The target is a bacterial Activator of Hsp90 ATPase homologue 1/2-like C-terminal domain-containing protein.

Target sequence: MAIGENELVTTREFDVPRELVFRAWTTPELLARWWGPKGFTNTFHECDIRPGGTWTLIMHGPDGTDYPNHSVFVEVVAPERVVLDHLSGHEFRLTGTFEDLDGRTKVTFRQRFKLKEDFEQAKPYCVEANEQNLDRMGEVLAELAGS

Starting antibody Fv, with heavy (HC) and light (LC) chains each numbered sequentially: VH: DVQLQESGPSLVKPSQTLSLTCSVTGDSIANKVWSWIRKFPGNRLEYMGYVTYEGRTNYNPSLKSRISITRDTSKNQYYLDLNSVTTEDTATYYCANGPLKYWGQGTLVTVSA VL: DIVLTQSPATLSVTPGNSVSLSCRASQSVSRVLHWYQQKSHESPRLLIKFASQLESGIPSRFSGSGSGTDFTLSINSVETEDFGMYFCQQSNELPFTFGGGTKLEIK

The predicted pose of the binder on its target:
């Protein structure tokens, strides 16, 4: 885990080809299964995964609280990168990059906040939340690989 | 093209349950989120709540336990029940999709003795 | 609940002139503010989503701006079909809320 200028960077290596990682990020049914920290589930209103496409969802917290969530995809470059702008609550740009490591994948999950005060408020909670998010993605990837 | 149409009684007596149906055409309700909104005399709009494709609901706290939103995917319909109505519940009721892009034409429900 | 305050309550305009309508939120809604038009005996019609994105099929004389707490809907060269009610709506936080509306009427 690395912390930079208004950004949090989480990295993870997975024993799957990056095309599988890209599929987990760009298939709405799969994305809904892993998005968010532990205990969250998702209901998608719209999920148009292309540059300029809208992603509107409700995140359901473990205590039953619903959080409306709105994003716009900025880049979708198969099989190596997905970029989105999160427009609700704390605004940030999220970049997922998928580097090929000889058939394995290094995922970089980069969350760059628009405002420093939003970053400071989010930092105590997002470090663990982003690790949990990648744990959940890893579970989806393991399922896809064993199919 | 998604189309929504409200139906139900136009007059309800105080203390009764207001029950409305939203019929959806042009899309399946099974994979989407669906909302109810009402507009009071005097142009005040109130978001009432939604039902998700998993059957989860979220209701405006102002309606507390009086509201229920349910669905029947085999009929492609979803429903509003509002219990124990008073004259304060007189409004035009709209169904709408989750993003509030597609709206029904609205149905006026008057609560009167 | 997030209160959306629209001003003015009524705006009289001669067709061909331009107008701006204001929506102020009681706390930040980021960019998650939408604008609707409602004509007599019709349902609301989405014009602008996410403060500034023009909805498909809406004339380009409509535009939106703002973020945080202060938002503006602009209509360049008002046409006779533009008269009616205009509402802002936030979906940043539940419960979703609407402004009280601005009536646009012919002068």
């Amino acid at each position: 885990m690395a912390i930079g200028e208004n950004e949090l960077v989480t990295t993870r290596e997975f024993d799957v080809p990056r095309e599988l990682v890209f599929r987990a990020w760009t298939t709405p049914e799969l994305l809904a299964r892993w998005w968010g920290p532990k205990g969250f589930t998702n209901t998608f209103h719209e999920c148009d995964i292309r540059p300029g496409g809208t992603w509107t969802l409700i995140m359901h917290g473990p205590d039953g609280t619903d959080y409306p969530n709105h994003s716009v995809f900025v880049e979708v470059v198969a099989p190596e990168r997905v970029v989105l702008d999160h427009l609700s609550g704390h605004e940030f740009r999220l970049t997922g990059t998928f580097e090929d490591l000889d058939g394995r994948t290094k995922v970089t999950f980069r969350q760059r906040f628009k405002l420093k005060e939003d970053f400071e408020q989010a930092k105590p909670y997002c470090v663990e939340a982003n690790e949990q998010n990648l744990d959940r993605m890893g579970e989806v990837l393991a399922e896809l690989a064993g199919s | 093209d998604v189309q929504l149409q409200e139906s139900g009684p136009s007059l309800v007596k105080p203390s009764q349950t207001l029950s409305l149906t939203c019929s959806v055409t042009g899309d399946s309700i099974a994979n989407k989120v669906w909302s109810w909104i009402r507009k009071f005399p005097g142009n005040r709009l109130e978001y009432m709540g939604y039902v998700t494709y998993e059957g989860r609901t979220n209701y405006n706290p102002s309606l507390k336990s009086r509201i229920s939103i349910t669905r029947d995917t085999s009929k492609n319909q979803y429903y509003l029940d509002l219990n124990s109505v008073t004259t304060e519940d007189t409004a035009t009721y709209y169904c709408a999709n989750g993003p509030l892009k597609y709206w029904g034409q609205g149905t006026l429900v008057t609560v009167s003795a | 609940d997030i209160v959306l305050t629209q001003s003015p309550a009524t705006l009289s305009v001669t067709p061909g002139n331009s107008v701006s309508l204001s929506c102020r939120a009681s706390q930040s809604v980021s960019r998650v503010l939408h604008w609707y038009q409602q004509k007599s005996h019709e349902s609301p019609r989405l014009l602008i989503k996410f403060a500034s994105q023009l909805e498909s099929g809406i004339p380009s004389r409509f535009s939106g701006s703002g973020s945080g707490t202060d938002f503006t809907l602009s209509i360049n060269s008002v046409e006779t079909e533009d008269f009616g009610m205009y509402f802002c709506q936030q979906s940043n936080e539940l419960p979703f809320t609407f402004g009280g509306g601005t009536k646009l009427e012919i002068k």

Every structure and binding effect here is computed, not measured.

What impact does LC R31F+V32W have on binding strength?

Prediction: It falls sharply, and no reliable pose emerges. In the starting design, the current lead, LC R31 forms a salt bridge with target E91, while LC V32 rests against target H70 and S88. Phenylalanine cannot pair charges, and tryptophan may overfill the valine's space.

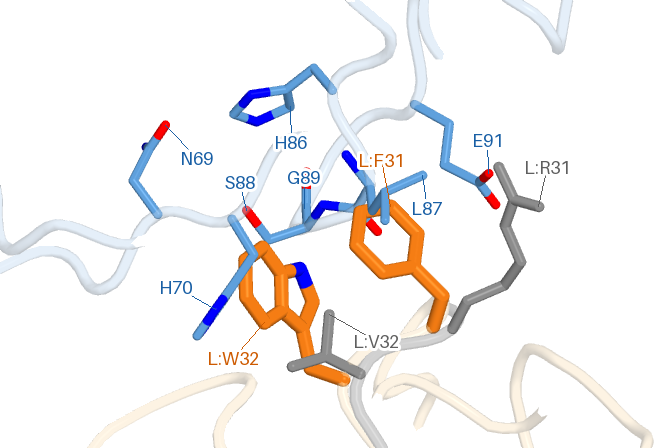
LC R31F+V32W overlaid on the earlier pose near target H70, S88 and E91, with old side chains gray, new ones orange and target residues blue. The close-ups each come from a single predicted structure, whose polar contacts are dashed; the description keeps to bonds found in a majority of the models.

Would HC Y50R+G98S with LC S30G disrupt binding?

Prediction: Yes, severely, leaving no dependable pose. HC Y50 normally packs against target I58 and hydrogen-bonds to D66, HC G98 grazes target H45, and LC S30 bonds to the target's G89 backbone. Losing the ring or either hydroxyl could contribute.

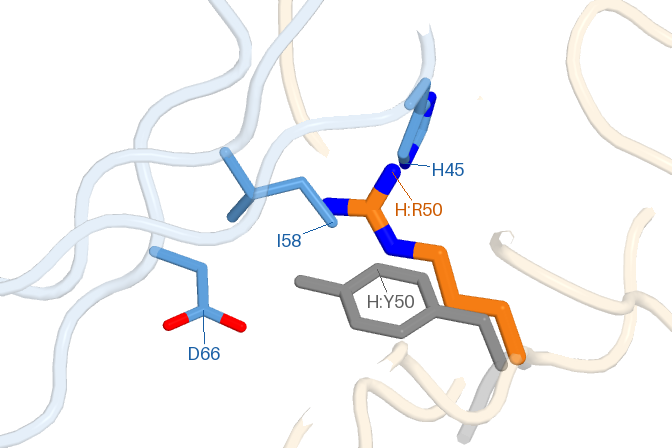
HC Y50R overlaid on the earlier pose near target H45, I58 and D66.

Does HC R56W+N58T help, hurt or make no difference?

Prediction: It hurts greatly, and placement becomes uncertain. HC R56 lies against target H60, and HC N58 hydrogen-bonds to target D66. Rigid tryptophan and short threonine may suit this polar patch poorly.

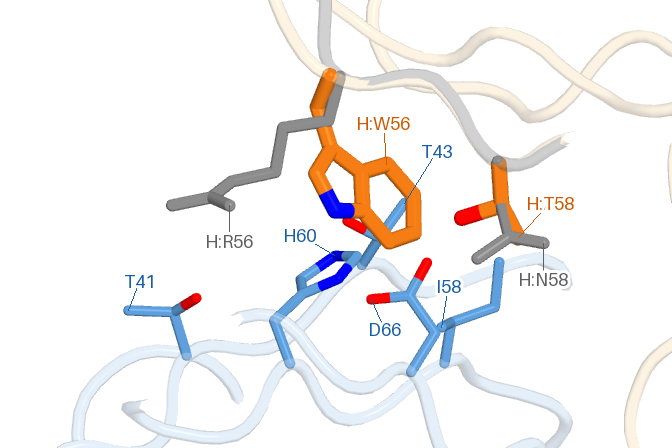
HC R56W+N58T overlaid on the earlier pose near target H60 and D66.

How does HC Y50F+R56W affect binding strength?

Prediction: It drops steeply, with no trustworthy pose. Phenylalanine lacks the hydroxyl that bonds to target D66, and tryptophan again replaces the arginine beside target H60. Both changes plausibly strip out useful polarity.

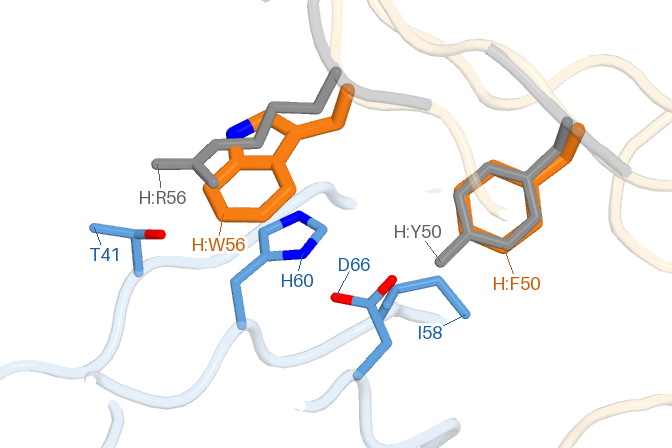
HC Y50F+R56W near target I58, H60 and D66.

Would HC Y50R+N58D with LC F50W disturb binding?

Prediction: Yes, badly, and the model cannot settle on a pose. Both HC replacements alter partners of target D66, which aspartate could repel. LC F50 lies against target T54, H70 and L87, where a larger ring may not fit.

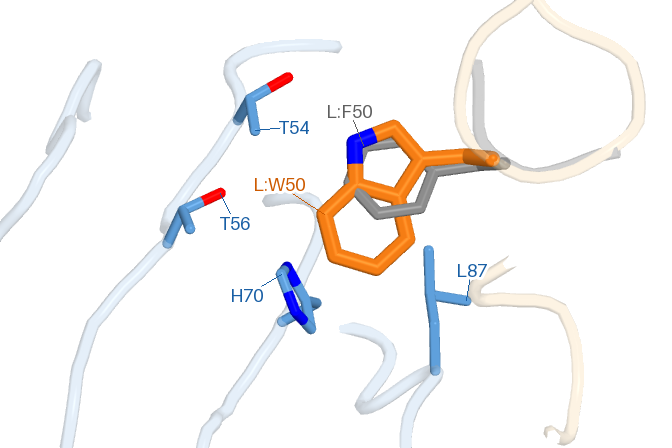
LC F50W overlaid on the earlier pose near target T54, H70 and L87.

Is HC N58D with LC E93L+L94F helpful, harmful or neutral?

Prediction: Very harmful, with no credible placement. The aspartate again risks repelling target D66. LC E93 only brushes target P68, but LC L94 sits against target D66 and P68, which phenylalanine might crowd.

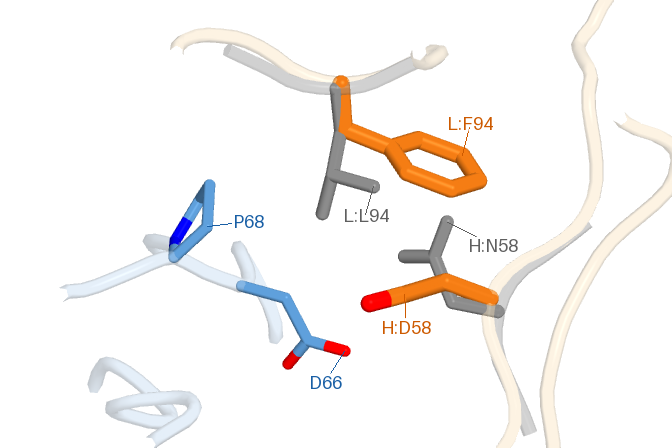
HC N58D and LC L94F overlaid on the earlier pose near target D66 and P68.

What does HC Y50N+G98Y do to binding strength?

Prediction: It declines sharply, leaving the pose unresolved. Asparagine gives up the ring against target I58 and may not reach D66. The new tyrosine adds bulk where glycine just skims target H45.

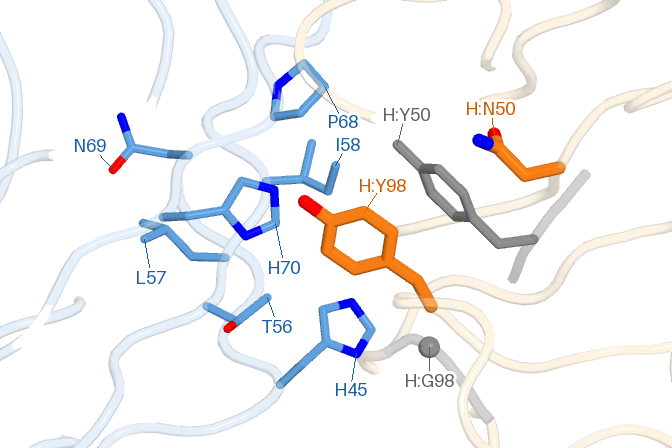
HC Y50N+G98Y near target H45, T56 and I58.

Would LC S30F+L94F disrupt binding?

Prediction: Yes, heavily, and no firm pose appears. LC S30 loses the hydroxyl available to the target's G89 backbone, and LC L94 grows beside target P68. Either ring could be too bulky.

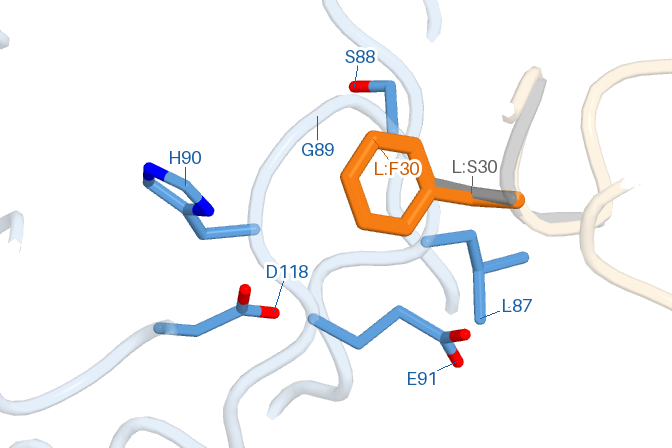
LC S30F overlaid on the earlier pose near target S88, G89 and E91.

Does HC Y50F+N58S with LC S91T help, hurt or change nothing?

Prediction: It hurts, although a pose survives. LC T91 keeps the hydrogen bonds to target H70. HC F50 packs against target H45 and I58, but neither it nor HC S58 bonds to target D66, the likely cost.

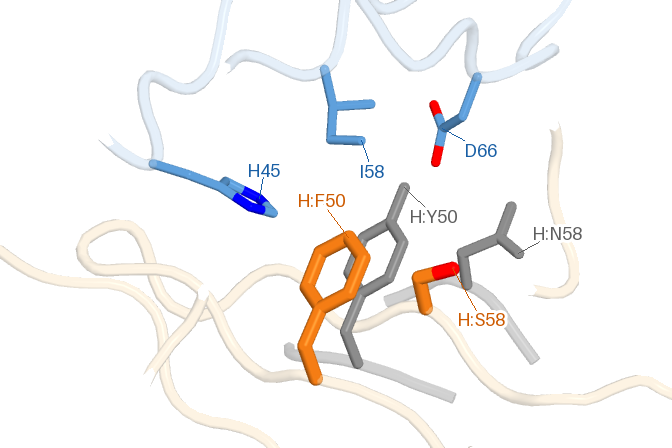
HC Y50F+N58S near target H45, I58 and D66.

What impact does HC Y53S with LC F50T have on binding strength?

Prediction: It rises greatly, and this candidate becomes the current lead. HC S53 gives up the tyrosine's contacts with target T43 and F44. Of the phenylalanine's partners, target T54, H70 and L87, LC T50 keeps only L87. Meanwhile, LC R31 gains a backbone-to-backbone hydrogen bond with target L87. Smaller side chains may let the antibody seat better, though neither replacement can be credited alone.

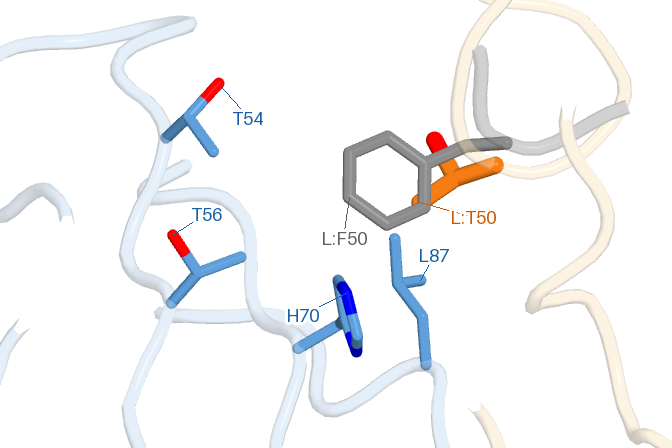
LC F50T near target T54, H70 and L87.

Would HC R56S with LC R31Y disturb binding?

Prediction: Yes, drastically, with no convincing pose. In the current lead, HC R56 hydrogen-bonds to target H60 and the G64 backbone and forms a salt bridge with D66. Serine probably cannot span that network. Tyrosine also removes the charge pairing of LC R31 with target E91.

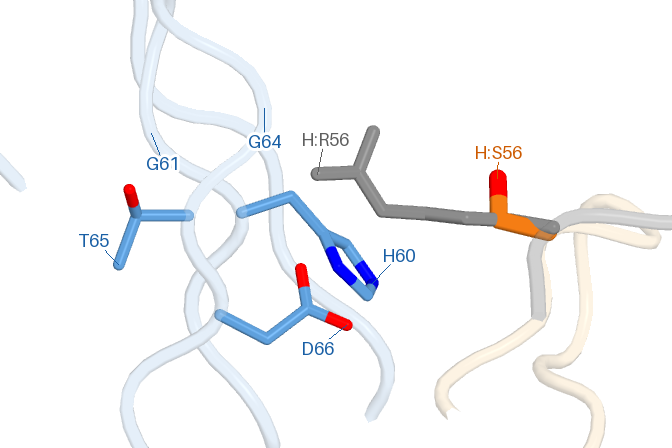
HC R56S overlaid on the earlier pose near target H60, G64 and D66.

Is HC Y50D with LC R31Y+Q53W helpful, harmful or neutral?

Prediction: Very harmful, and placement is unreliable. Aspartate replaces the ring against target I58 and brings like charge toward D66. The salt bridge to target E91 is again sacrificed, and tryptophan adds bulk where LC Q53 grazes target T54 and V72.

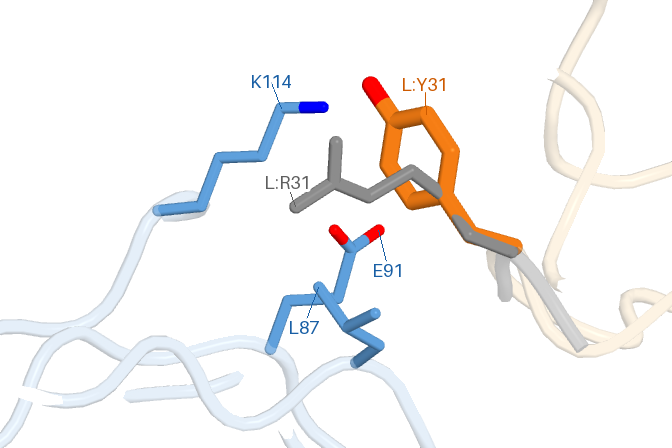
LC R31Y overlaid on the earlier pose near target L87, E91 and K114.

How does HC T52I with LC Q53M affect binding strength?

Prediction: It increases, making this the current lead. Both original residues touch the target only lightly. Now HC I52 packs against target H60, and LC M53 against target T54 and V72. These greasier side chains plausibly fill loose spots.

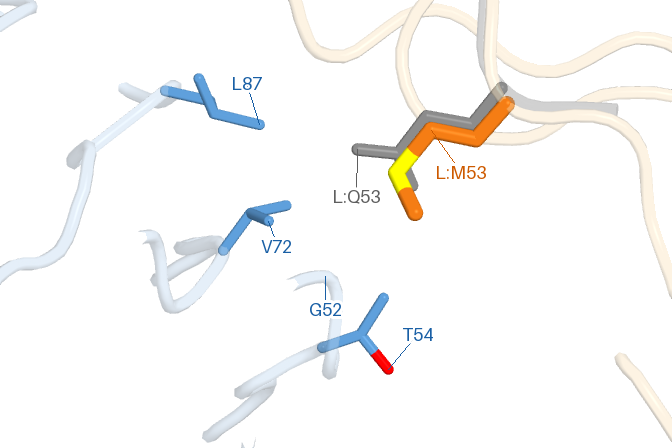
LC Q53M near target T54, V72 and L87.

Would HC L100V with LC S52K+N92D disrupt binding?

Prediction: No, it enhances binding, and the candidate takes over as the current lead. HC 100 and LC 52 make no lasting target contact before or after, and LC D92 keeps the hydrogen bond to the target's G89 backbone, so the gain has no obvious local cause. Elsewhere, HC K32 now packs against target H45 and the HC V33 backbone bonds to it, suggesting a subtle repositioning.

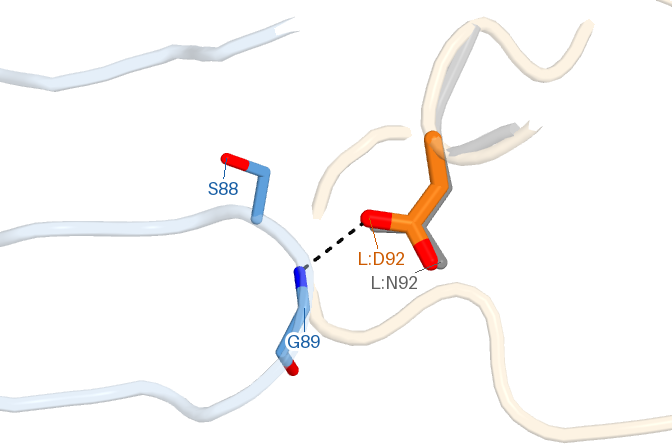
LC N92D near target S88 and G89.

Does HC I52V with LC S30A+R31Y help, hurt or make no difference?

Prediction: It hurts. HC V52 still touches target T43 and adds H60, while LC Y31 keeps the backbone bond to target L87 and gains a hydrogen bond to K114. However, LC A30 loses the bond to target G89, and LC S67 loses its bond to target E91. Those losses may outweigh the gains.

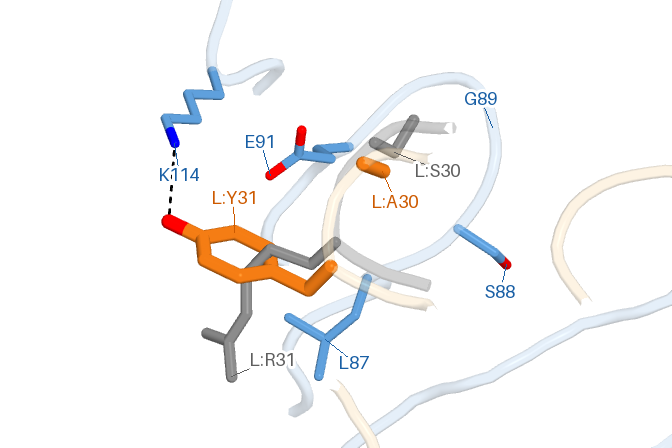
LC S30A+R31Y near target L87, G89, E91 and K114.

What does HC I52S with LC D92R+L94I do to binding strength?

Prediction: It decreases. The replaced positions keep their contacts with target T43, G89, D66 and P68, and LC R92 adds packing on target S88. The cause may be indirect: despite new contacts elsewhere, HC V33 loses its bond to target H45, and HC R56 its bond to the target's G64 backbone.

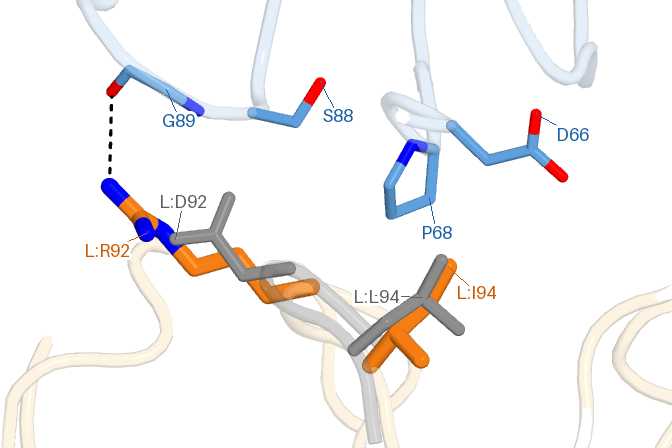
LC D92R+L94I near target D66, P68, S88 and G89.

The best design carries HC T52I+Y53S+L100V and LC F50T+S52K+Q53M+N92D, and is predicted to bind far more strongly than the start.

Final sequence: VH: DVQLQESGPSLVKPSQTLSLTCSVTGDSIANKVWSWIRKFPGNRLEYMGYVISEGRTNYNPSLKSRISITRDTSKNQYYLDLNSVTTEDTATYYCANGPVKYWGQGTLVTVSA VL: DIVLTQSPATLSVTPGNSVSLSCRASQSVSRVLHWYQQKSHESPRLLIKTAKMLESGIPSRFSGSGSGTDFTLSINSVETEDFGMYFCQQSDELPFTFGGGTKLEIK

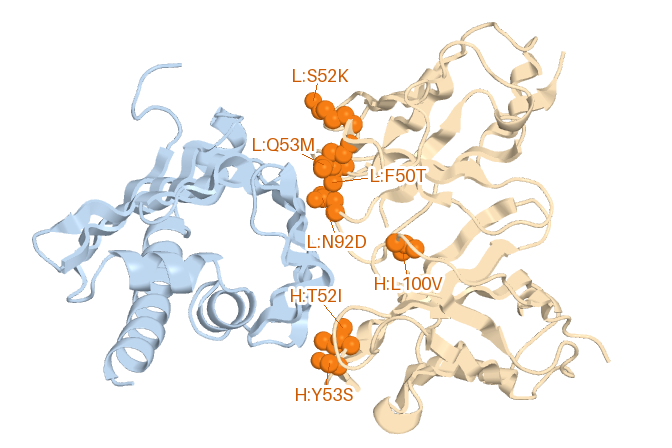
The final complex, with the target pale blue, the binder pale orange and changed side chains as orange spheres.

On the target's strands, the predictions favor tyrosine at HC 50, covering I58 and bonding to D66, and arginine at HC 56, linking H60, G64 and D66. Target H45 is held by HC K32, V33 and P99, target P68 by LC L94 and F96, and target H70 by LC V32 and the hydroxyl of LC S91. Along the target's L87 to E91 loop, they favor hydrogen bonds from LC S30, S67, D92 and the LC R31 backbone.

Around this core, the preferred designs have small residues at HC 53 and LC 50 and medium hydrophobic ones at HC 52 and LC 53. The predictions argue against adding aromatic bulk, placing acids near target D66 or removing its hydrogen-bond partners. Because every candidate combines replacements, these preferences remain inferences.